Binding this site on a CoA-binding domain-containing protein from Pseudomonadota means pairing with two kinds of surface at once: exposed hydrocarbon on its helices, and neighbouring loops rich in arginine and other polar residues. Every structure and outcome below was computed, and none was measured.

Target sequence: MTDQTSNKDLTAILTTNRRIALVGASAKPDRPSYGVMKFLLNHGYEVIPVNPTLAGTEIHGRRVVATLAEAAPFDMLDLFRRPTEVLAPVREAIQLGAKTIWMQLGVINEDAAHEAENAGLTVIMNRCPAIEIPRLHISGPTP

Starting binder, a 92-residue minibinder: QEEELSESEKLAYVAAYAIARYLNDKDGAEYFKKQFKEENDEDLYIAFGQMILAALMAENGEEYNYDDDDEEEEPMSLEELEEKLKEYFKNQ

Structure prediction before any mutation:
């Protein structure tokens, strides 16, 4: 139920997964994905914001794409979505060859997690990399 | 004592302590306080506060709405966010 990922495994994920497709991207400064995207970019991650409504605009200088397929290939799917809405993007990320599904704080969907794990992906739930990176003293992805 | 924090700075510190308490990690609190002082990034600390709230909502069977498409935006005021966080932590 709760995420049991060790600090060692979290560190490995956050140092090896450089390219992140961020679903739930927002241009509104008061939305969590806005600040977290800025944090990740400042720590050397390549973040591709995904939002059909904002496609063609920019968030933090990055062009927004309409679909997850347009962000491919990517290492990590970072989900800022309601728990009831994560299954479809998780399934798509599996098909696109992602390594990691990362569901943000408050985002827990065991069915989606089991599907991704059964497909060989690593799954993180109910965590935020902008909190874990400083807590674990990670400087960013390795080149 | 004009070195007291602005309202934005106070909320950033509340968010940092909320993160530390949620993670049960006192070193985390000091780290985030340093980061705020050096970066003064209000957007990030507001994001932290809301995400901790999202996690607390999930523990209570509630869903935080990460979509900004649902309606006209209804951004929680900084005061509202602080009050909700304090309530959840008090009921721990």
């Amino acid at each position: 139920m709760t995420d049991q990922t060790s600090n060692k495994d979290l560190t490995a994920i956050l140092t090896t997964n450089r390219r992140i497709a961020l679903v739930g991207a927002s241009a509104k400064p008061d939305r969590p994905s806005y600040g977290v995207m800025k944090f990740l970019l400042n720590h050397g991650y390549e973040v591709i914001p995904v939002n059909p409504t904002l496609a063609g605009t920019e968030i933090h200088g990055r062009r927004v794409v309409a679909t997850l397929a347009e962000a491919a290939p990517f290492d990590m799917l970072d989900l800022f979505r309601r728990p009831t809405e994560v299954l479809a993007p998780v399934r798509e990320a599996i098909q696109l060859g992602a390594k990691t599904i990362w569901m943000q704080l408050g985002v827990i969907n065991e069915d989606a997690a089991h599907e991704a794990e059964n497909a060989g992906l690593t799954v993180i739930m109910n965590r935020c990399p902008a909190i874990e990176i400083p807590r674990l003293h990670i400087s960013g992805p390795t080149p | 004592q004009e070195e007291e924090l602005s309202e934005s700075e106070k909320l950033a510190y509340v968010a940092a302590y909320a993160i530390a308490r949620y993670l049960n990690d006192k070193d985390g609190a000091e780290y985030f306080k340093k980061q705020f002082k050096e970066e003064n990034d209000e957007d990030l600390y507001i994001a932290f506060g809301q995400m901790i709230l999202a996690a607390l909502m999930a523990e209570n069977g509630e869903e935080y709405n990460y979509d900004d498409d649902d309606e006209e935006e209804e951004p929680m005021s900084l005061e509202e966010l602080e009050e909700k966080l304090k309530e959840y932590f008090k009921n721990q």

The binder met the target through three helices and a long acidic loop. Each mutant was made from, and compared with, the best design up to that point, called the template. All substitutions were in the binder.

## Mutant 1

Y31F/A55S changed a helix 2 tyrosine resting on target P134 and a helix 3 alanine against target L105. The pair was predicted to be harmless but no improvement. Both contacts survived, while F31 reached target H137 and S55 hydrogen-bonded to target N126.

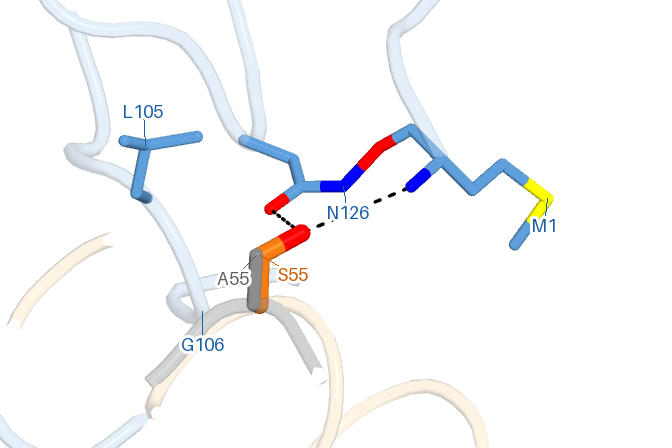
A55S near target L105, G106 and N126, with the old side chain gray, the new one orange and target residues blue. Throughout, dashed lines are the polar contacts of just the one model drawn; the description keeps to bonds found in a majority of the models.

## Mutant 2

N65H/Y66R/D70E altered the loop. N65 had hydrogen-bonded to target R31 and R82, and D70 had formed a salt bridge with the latter. Y66 had lain among target P32, F80, R81 and V107, hydrogen-bonding to R31 and the L105 backbone. The mutant was inferior by the score and could not be placed reliably. An arginine among target arginines may have been repelled, though no substitution was isolated.

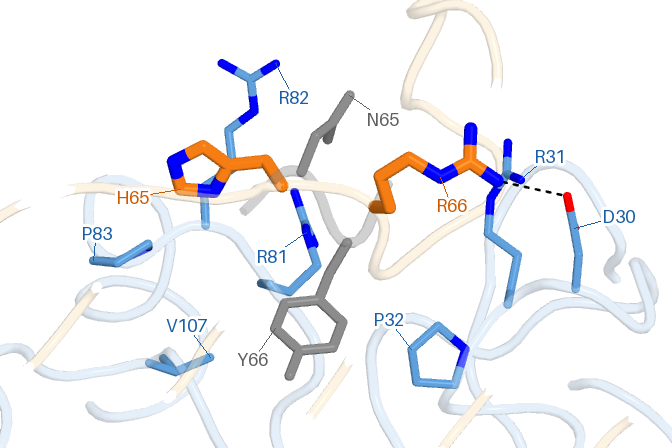
Y66R and N65H near target R31, P32, R81, R82 and V107.

## Mutant 3

Y31M/D41Q/D67N replaced the ring on target P134 and aspartates paired with target K38 and R81. The modelled interaction was essentially unchanged. M31 made no lasting contact, Q41 grazed target N42, and N67 hydrogen-bonded to target E85. Relief of the repulsion between D67 and that glutamate may have offset the lost salt bridges.

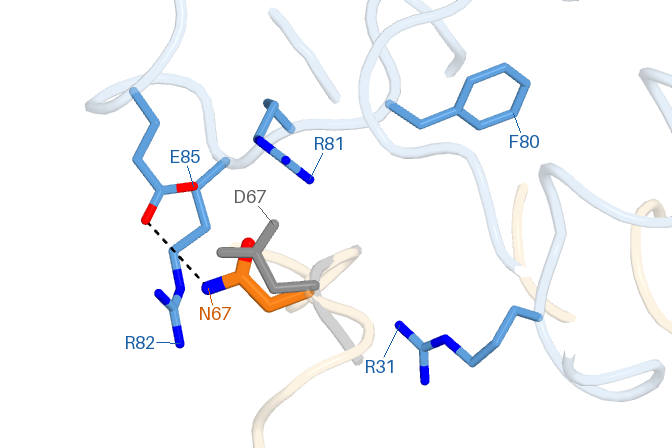
D67N near target R81, R82 and E85.

## Mutant 4

D68E lengthened a loop aspartate that hydrogen-bonded to target S26 and K28. It was expected neither to help nor to hurt. E68 formed a salt bridge with target R31 instead, apparently an even trade.

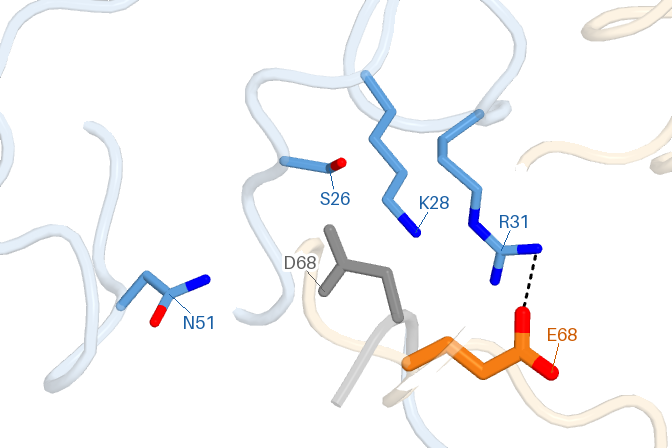
D68E near target S26, K28 and R31.

## Mutant 5

F48I exchanged a helix 3 ring, set against target A130 and I131, for a smaller branched side chain. The modelled interaction became much stronger, and this mutant became the template. I48 kept the contact with target A130, while binder Y31 gained hydrogen bonds to target H137 and the P134 backbone. Less bulk probably let the helices settle better against the target.

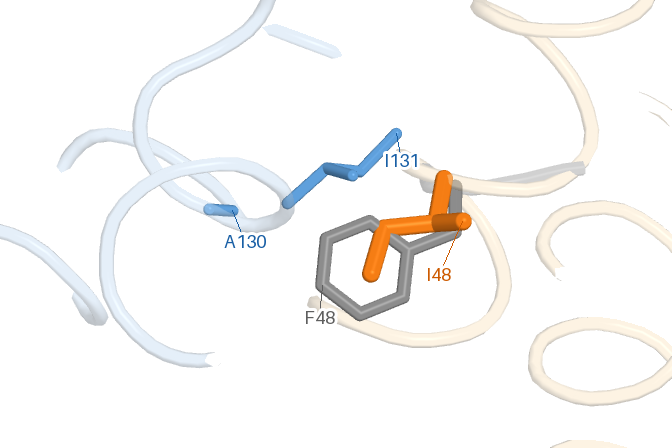
F48I beside target A130 and I131.

## Mutant 6

L5M/G28T/N65D combined two positions lacking stable target contact with the asparagine bonded to target R31 and R82. The set was superior by the score and was carried forward. D65 formed a salt bridge with target R82, T28 brushed target R135, and M5 remained uninvolved. Binder Y22 and E63 gained hydrogen bonds to target N126 and T84, respectively, while Y31 lost its new ones. Charge pairing was a plausible cause, but N65D was not tested alone.

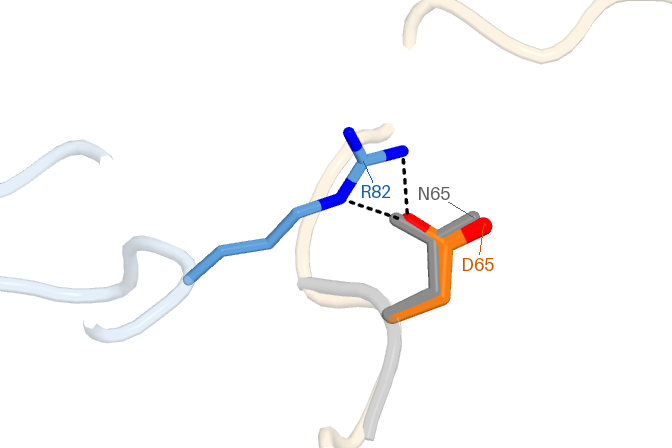
N65D beside target R82.

## Mutant 7

E63Y/Y66E removed the glutamate that touched target P83 and bonded to T84, along with the tyrosine lodged by target F80 and V107. This was predicted to be very harmful, and no dependable binding position emerged. Glutamate might suit the nearby arginines, but probably could not replace the ring's nonpolar surface; E63Y may also have contributed.

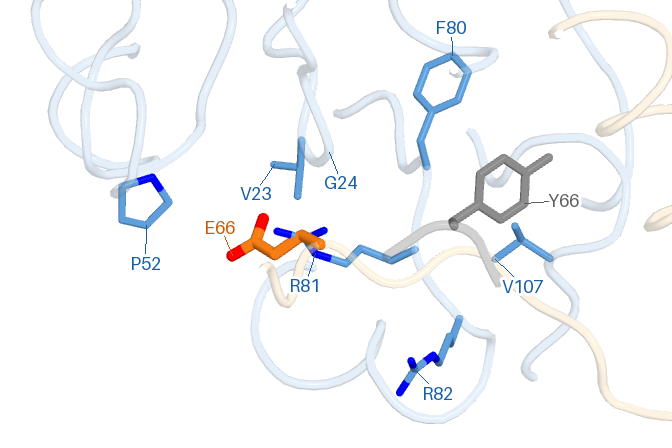
Y66E, laid onto the earlier design's pose, near target F80, R81, R82 and V107.

## Mutant 8

F32D/I52Q/Y66L changed two helical residues covering target I131, with F32 also on P134, and the loop tyrosine by target F80. The mutant was far inferior by the score, and its placement was uncertain. Polar groups likely suited the hydrophobic patch poorly, and leucine lacked tyrosine's ring and hydroxyl, but these effects could not be separated.

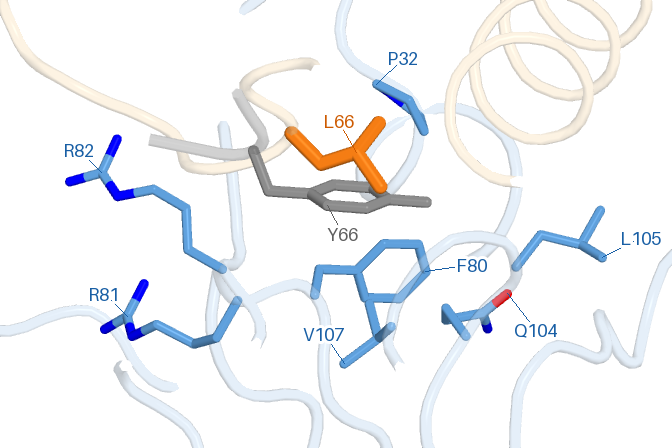
Y66L near target P32, F80, L105 and V107.

## Mutant 9

In A29L/F32H/P75E, the helix 2 alanine had no regular target partner, F32 covered target I131 and P134, and the loop proline touched target D30. The substitutions were expected to hurt greatly. H32 retained only target P134, E75 put negative charge beside target D30, and L29 added no contact. Both the lost hydrophobic cover and the repulsion were plausible costs.

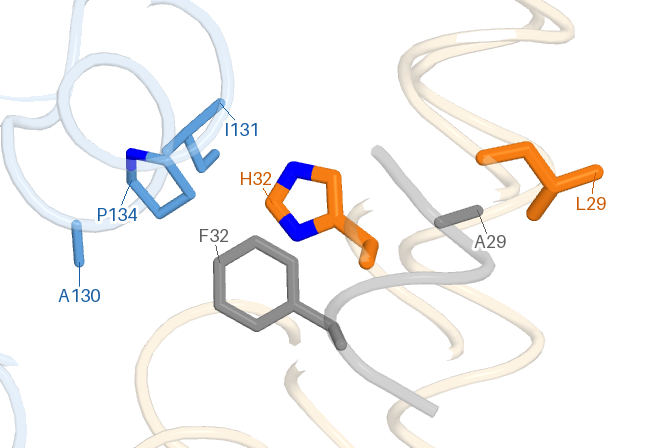
F32H and A29L near target A130, I131 and P134.

## Mutant 10

F32K/Y66R put positive charges in place of the rings facing target I131/P134 and target F80/V107. The modelled interaction became much weaker. K32 only skimmed its partners, and R66 held no stable contact. Flexible cations were presumably poor replacements on nonpolar patches flanked by target arginines.

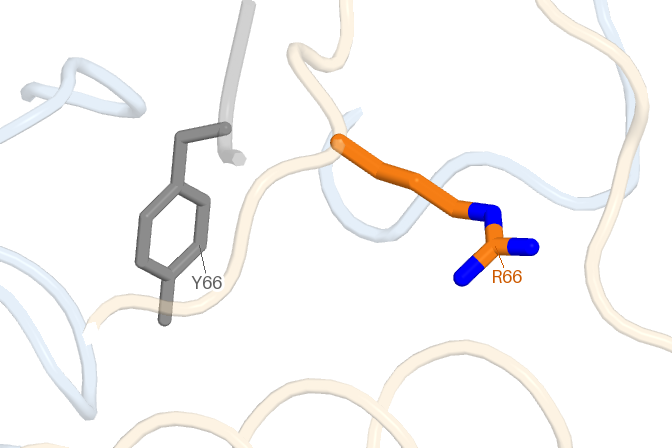
Y66R, with the old binder laid onto the new pose and no target residue close enough to draw.

## Mutant 11

D43Y/I48W introduced aromatics in helix 3, where the old residues met target Y34 and I131, respectively. The result was markedly inferior by the score. Y43 touched target P29, and W48 spread across target V36, F39, A130 and I131, but binder Y22, I52 and Y64 lost contacts. The tryptophan may have propped the interface apart, consistent with the F48I result, although D43Y could share the blame.

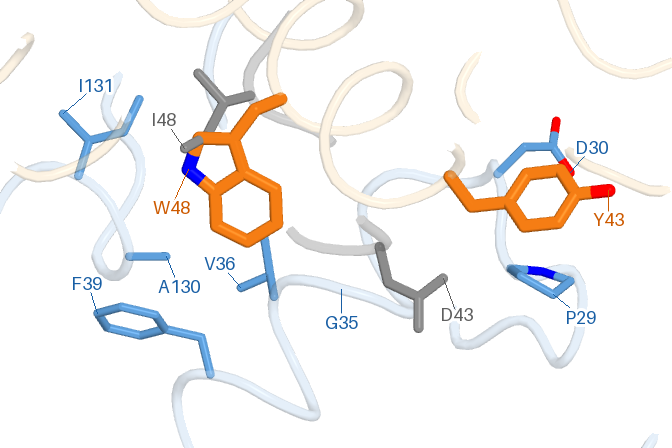
I48W and D43Y near target P29, V36, F39, A130 and I131.

## Mutant 12

E2L/L11I changed a residue near the N-terminus and one in helix 1, neither in sustained contact with the target. The pair was predicted to be helpful and entered the template. Neither new residue engaged the target, though binder D43, L44 and Y66 gained contacts with target P29, V36 and R31, respectively. Any effect was presumably indirect, and the contacts did not reveal its origin.

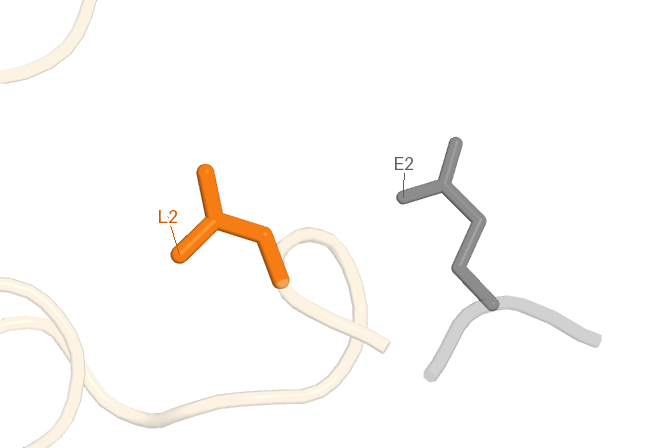
E2L, with the old binder laid onto the new pose and no target residue near enough to show.

## Mutant 13

L23Q/I48F/D67Y altered a helix 1 leucine grazing target I131 and R135, the isoleucine on target I131, and the aspartate by target R82 and E85. The modelled interaction weakened sharply. The binder shifted: Y67 lay against target F80, R81, R82 and V107, Q23 lost touch, and binder L44 left target V36 and F39. F48 still met target I131, but restoring it reversed an earlier gain and probably explained part of the loss.

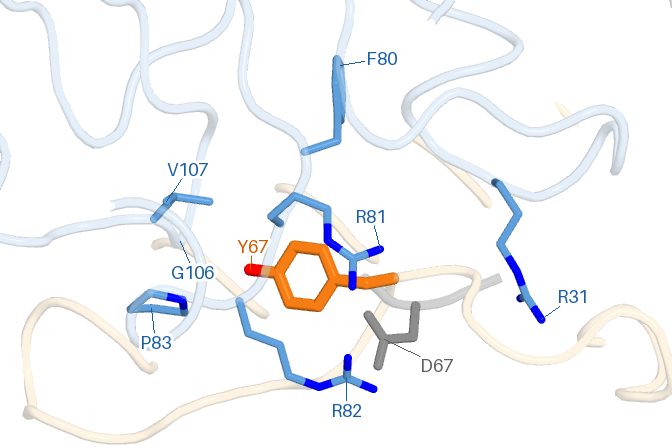
D67Y near target F80, R81, R82 and V107.

## Mutant 14

A12H enlarged a helix 1 residue with no consistent target contact. It was expected to hurt. H12 did not engage the target either, yet binder Y22, D43 and L44 lost contacts, while D41 paired with target K38. The larger residue may have disturbed the binder's own helix packing.

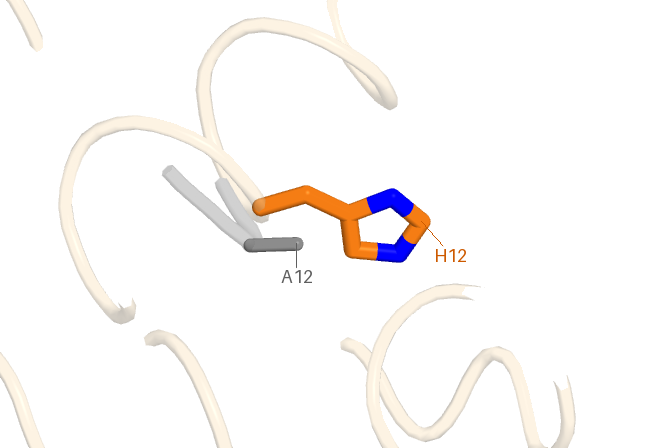
A12H, with no target residue close enough to draw.

## Mutant 15

A55M/D68E lengthened both the alanine on target L105 and the aspartate that bonded to target S26 and paired with K28. Together they were predicted to be strongly harmful. M55 stayed on target L105, E68 only brushed target K28 and R31, and binder Y22 lost its bond to target N126. The earlier tolerance of D68E cast suspicion on the methionine.

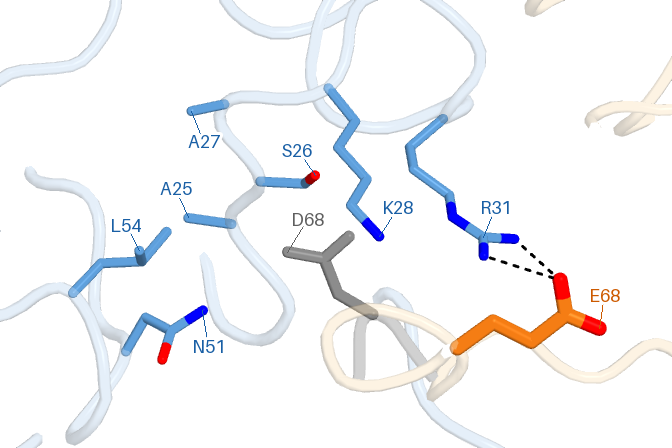
D68E near target S26, K28 and R31.

## Mutant 16

D68E alone was applied to the current template, where the aspartate engaged target S26 and K28. The mutant was about level by the score and was not retained. E68 lost the hydrogen bond to target S26 but kept the salt bridge with K28, suggesting that either acid could serve.

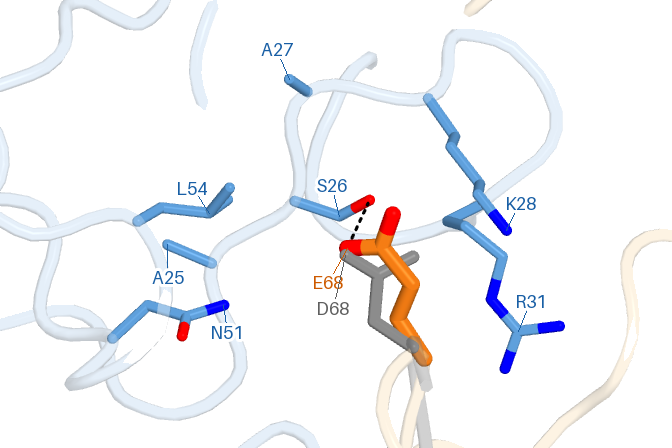
D68E beside target S26, A27 and K28.

## Mutant 17

Y22L/D25I replaced the helix 1 tyrosine hydrogen-bonded to target N126 and a loop aspartate just reaching target R135. The modelled interaction was far weaker. L22 made no lasting contact, and I25 leaned on target R135. Losing the hydroxyl, or the acid near the arginine, could each have mattered.

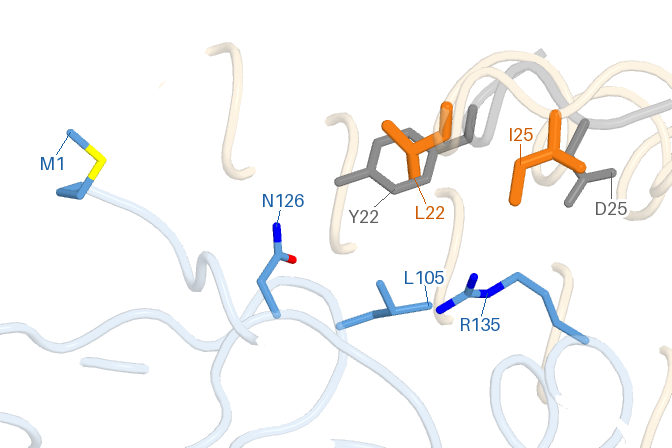
Y22L and D25I near target L105, N126 and R135.

## Mutant 18

A55M by itself enlarged the alanine facing target L105. It was expected to hurt severely, enough to account for the result of mutant 15. M55 still touched target L105, but binder Y22, D43 and I52 lost contacts with target N126, P29 and I131, respectively. Since serine had been tolerated alongside Y31F, the likely problem was size.

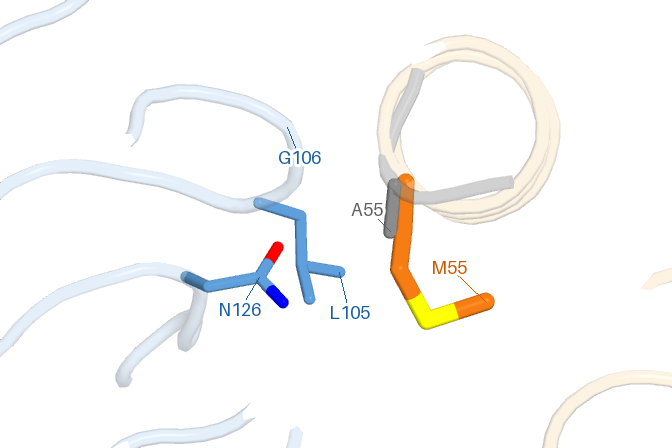
A55M near target L105, G106 and N126.

## Mutant 19

D25E extended the aspartate at the edge of target R135. It was predicted to be harmful. E25 formed a salt bridge with that arginine, but binder F32 lost target I131 and D43 lost target P29. An exposed ion pair apparently did not repay the disturbed packing.

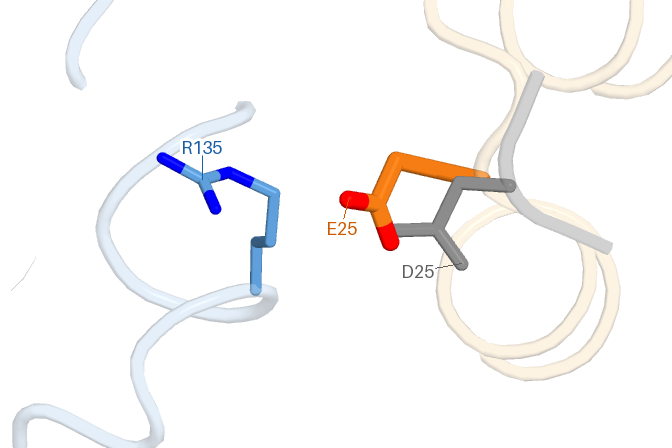
D25E beside target R135.

## The resulting design

The best design was mutant 12, carrying E2L/L5M/L11I/G28T/F48I/N65D. It was far superior to the start by the score, and its interface was predicted with confidence.

Final sequence: QLEEMSESEKIAYVAAYAIARYLNDKDTAEYFKKQFKEENDEDLYIAIGQMILAALMAENGEEYDYDDDDEEEEPMSLEELEEKLKEYFKNQ

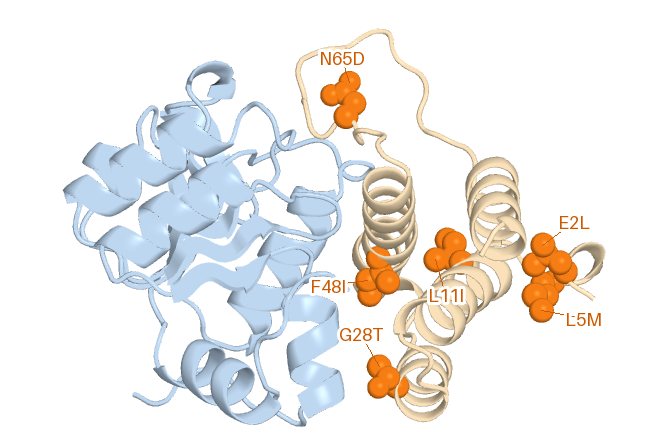
The final complex, with the target pale blue, the binder pale orange and side chains that differ from the start as orange spheres.

## What the predictions favored

On the target's helices, the predictions favored nonpolar side chains of the right size. Binder F32, I48 and I52 covered target I131, while L44, A47 and M51 covered the patch formed by target P32, V36, F39 and L105. Single substitutions gave the clearest lessons: isoleucine was much better than phenylalanine at binder position 48, and alanine much better than methionine at 55.

On the target's loops, they favored a tyrosine surrounded by acids. Binder Y66 lay among target P32, F80, R81 and V107, with D65 paired to target R82, E63 bonded to target T84, and either aspartate or glutamate at 68 facing target K28. Binder Y22 added a hydrogen bond to target N126. Every mutant replacing Y66, F32 or Y22 scored worse, although each carried other substitutions too.

The predictions argued against bulk at binder positions 48 and 55, histidine at 12, and polar or charged replacements for the rings at 32 and 66. Extra contacts were no guarantee of stronger predicted binding, particularly when they came at the expense of existing packing.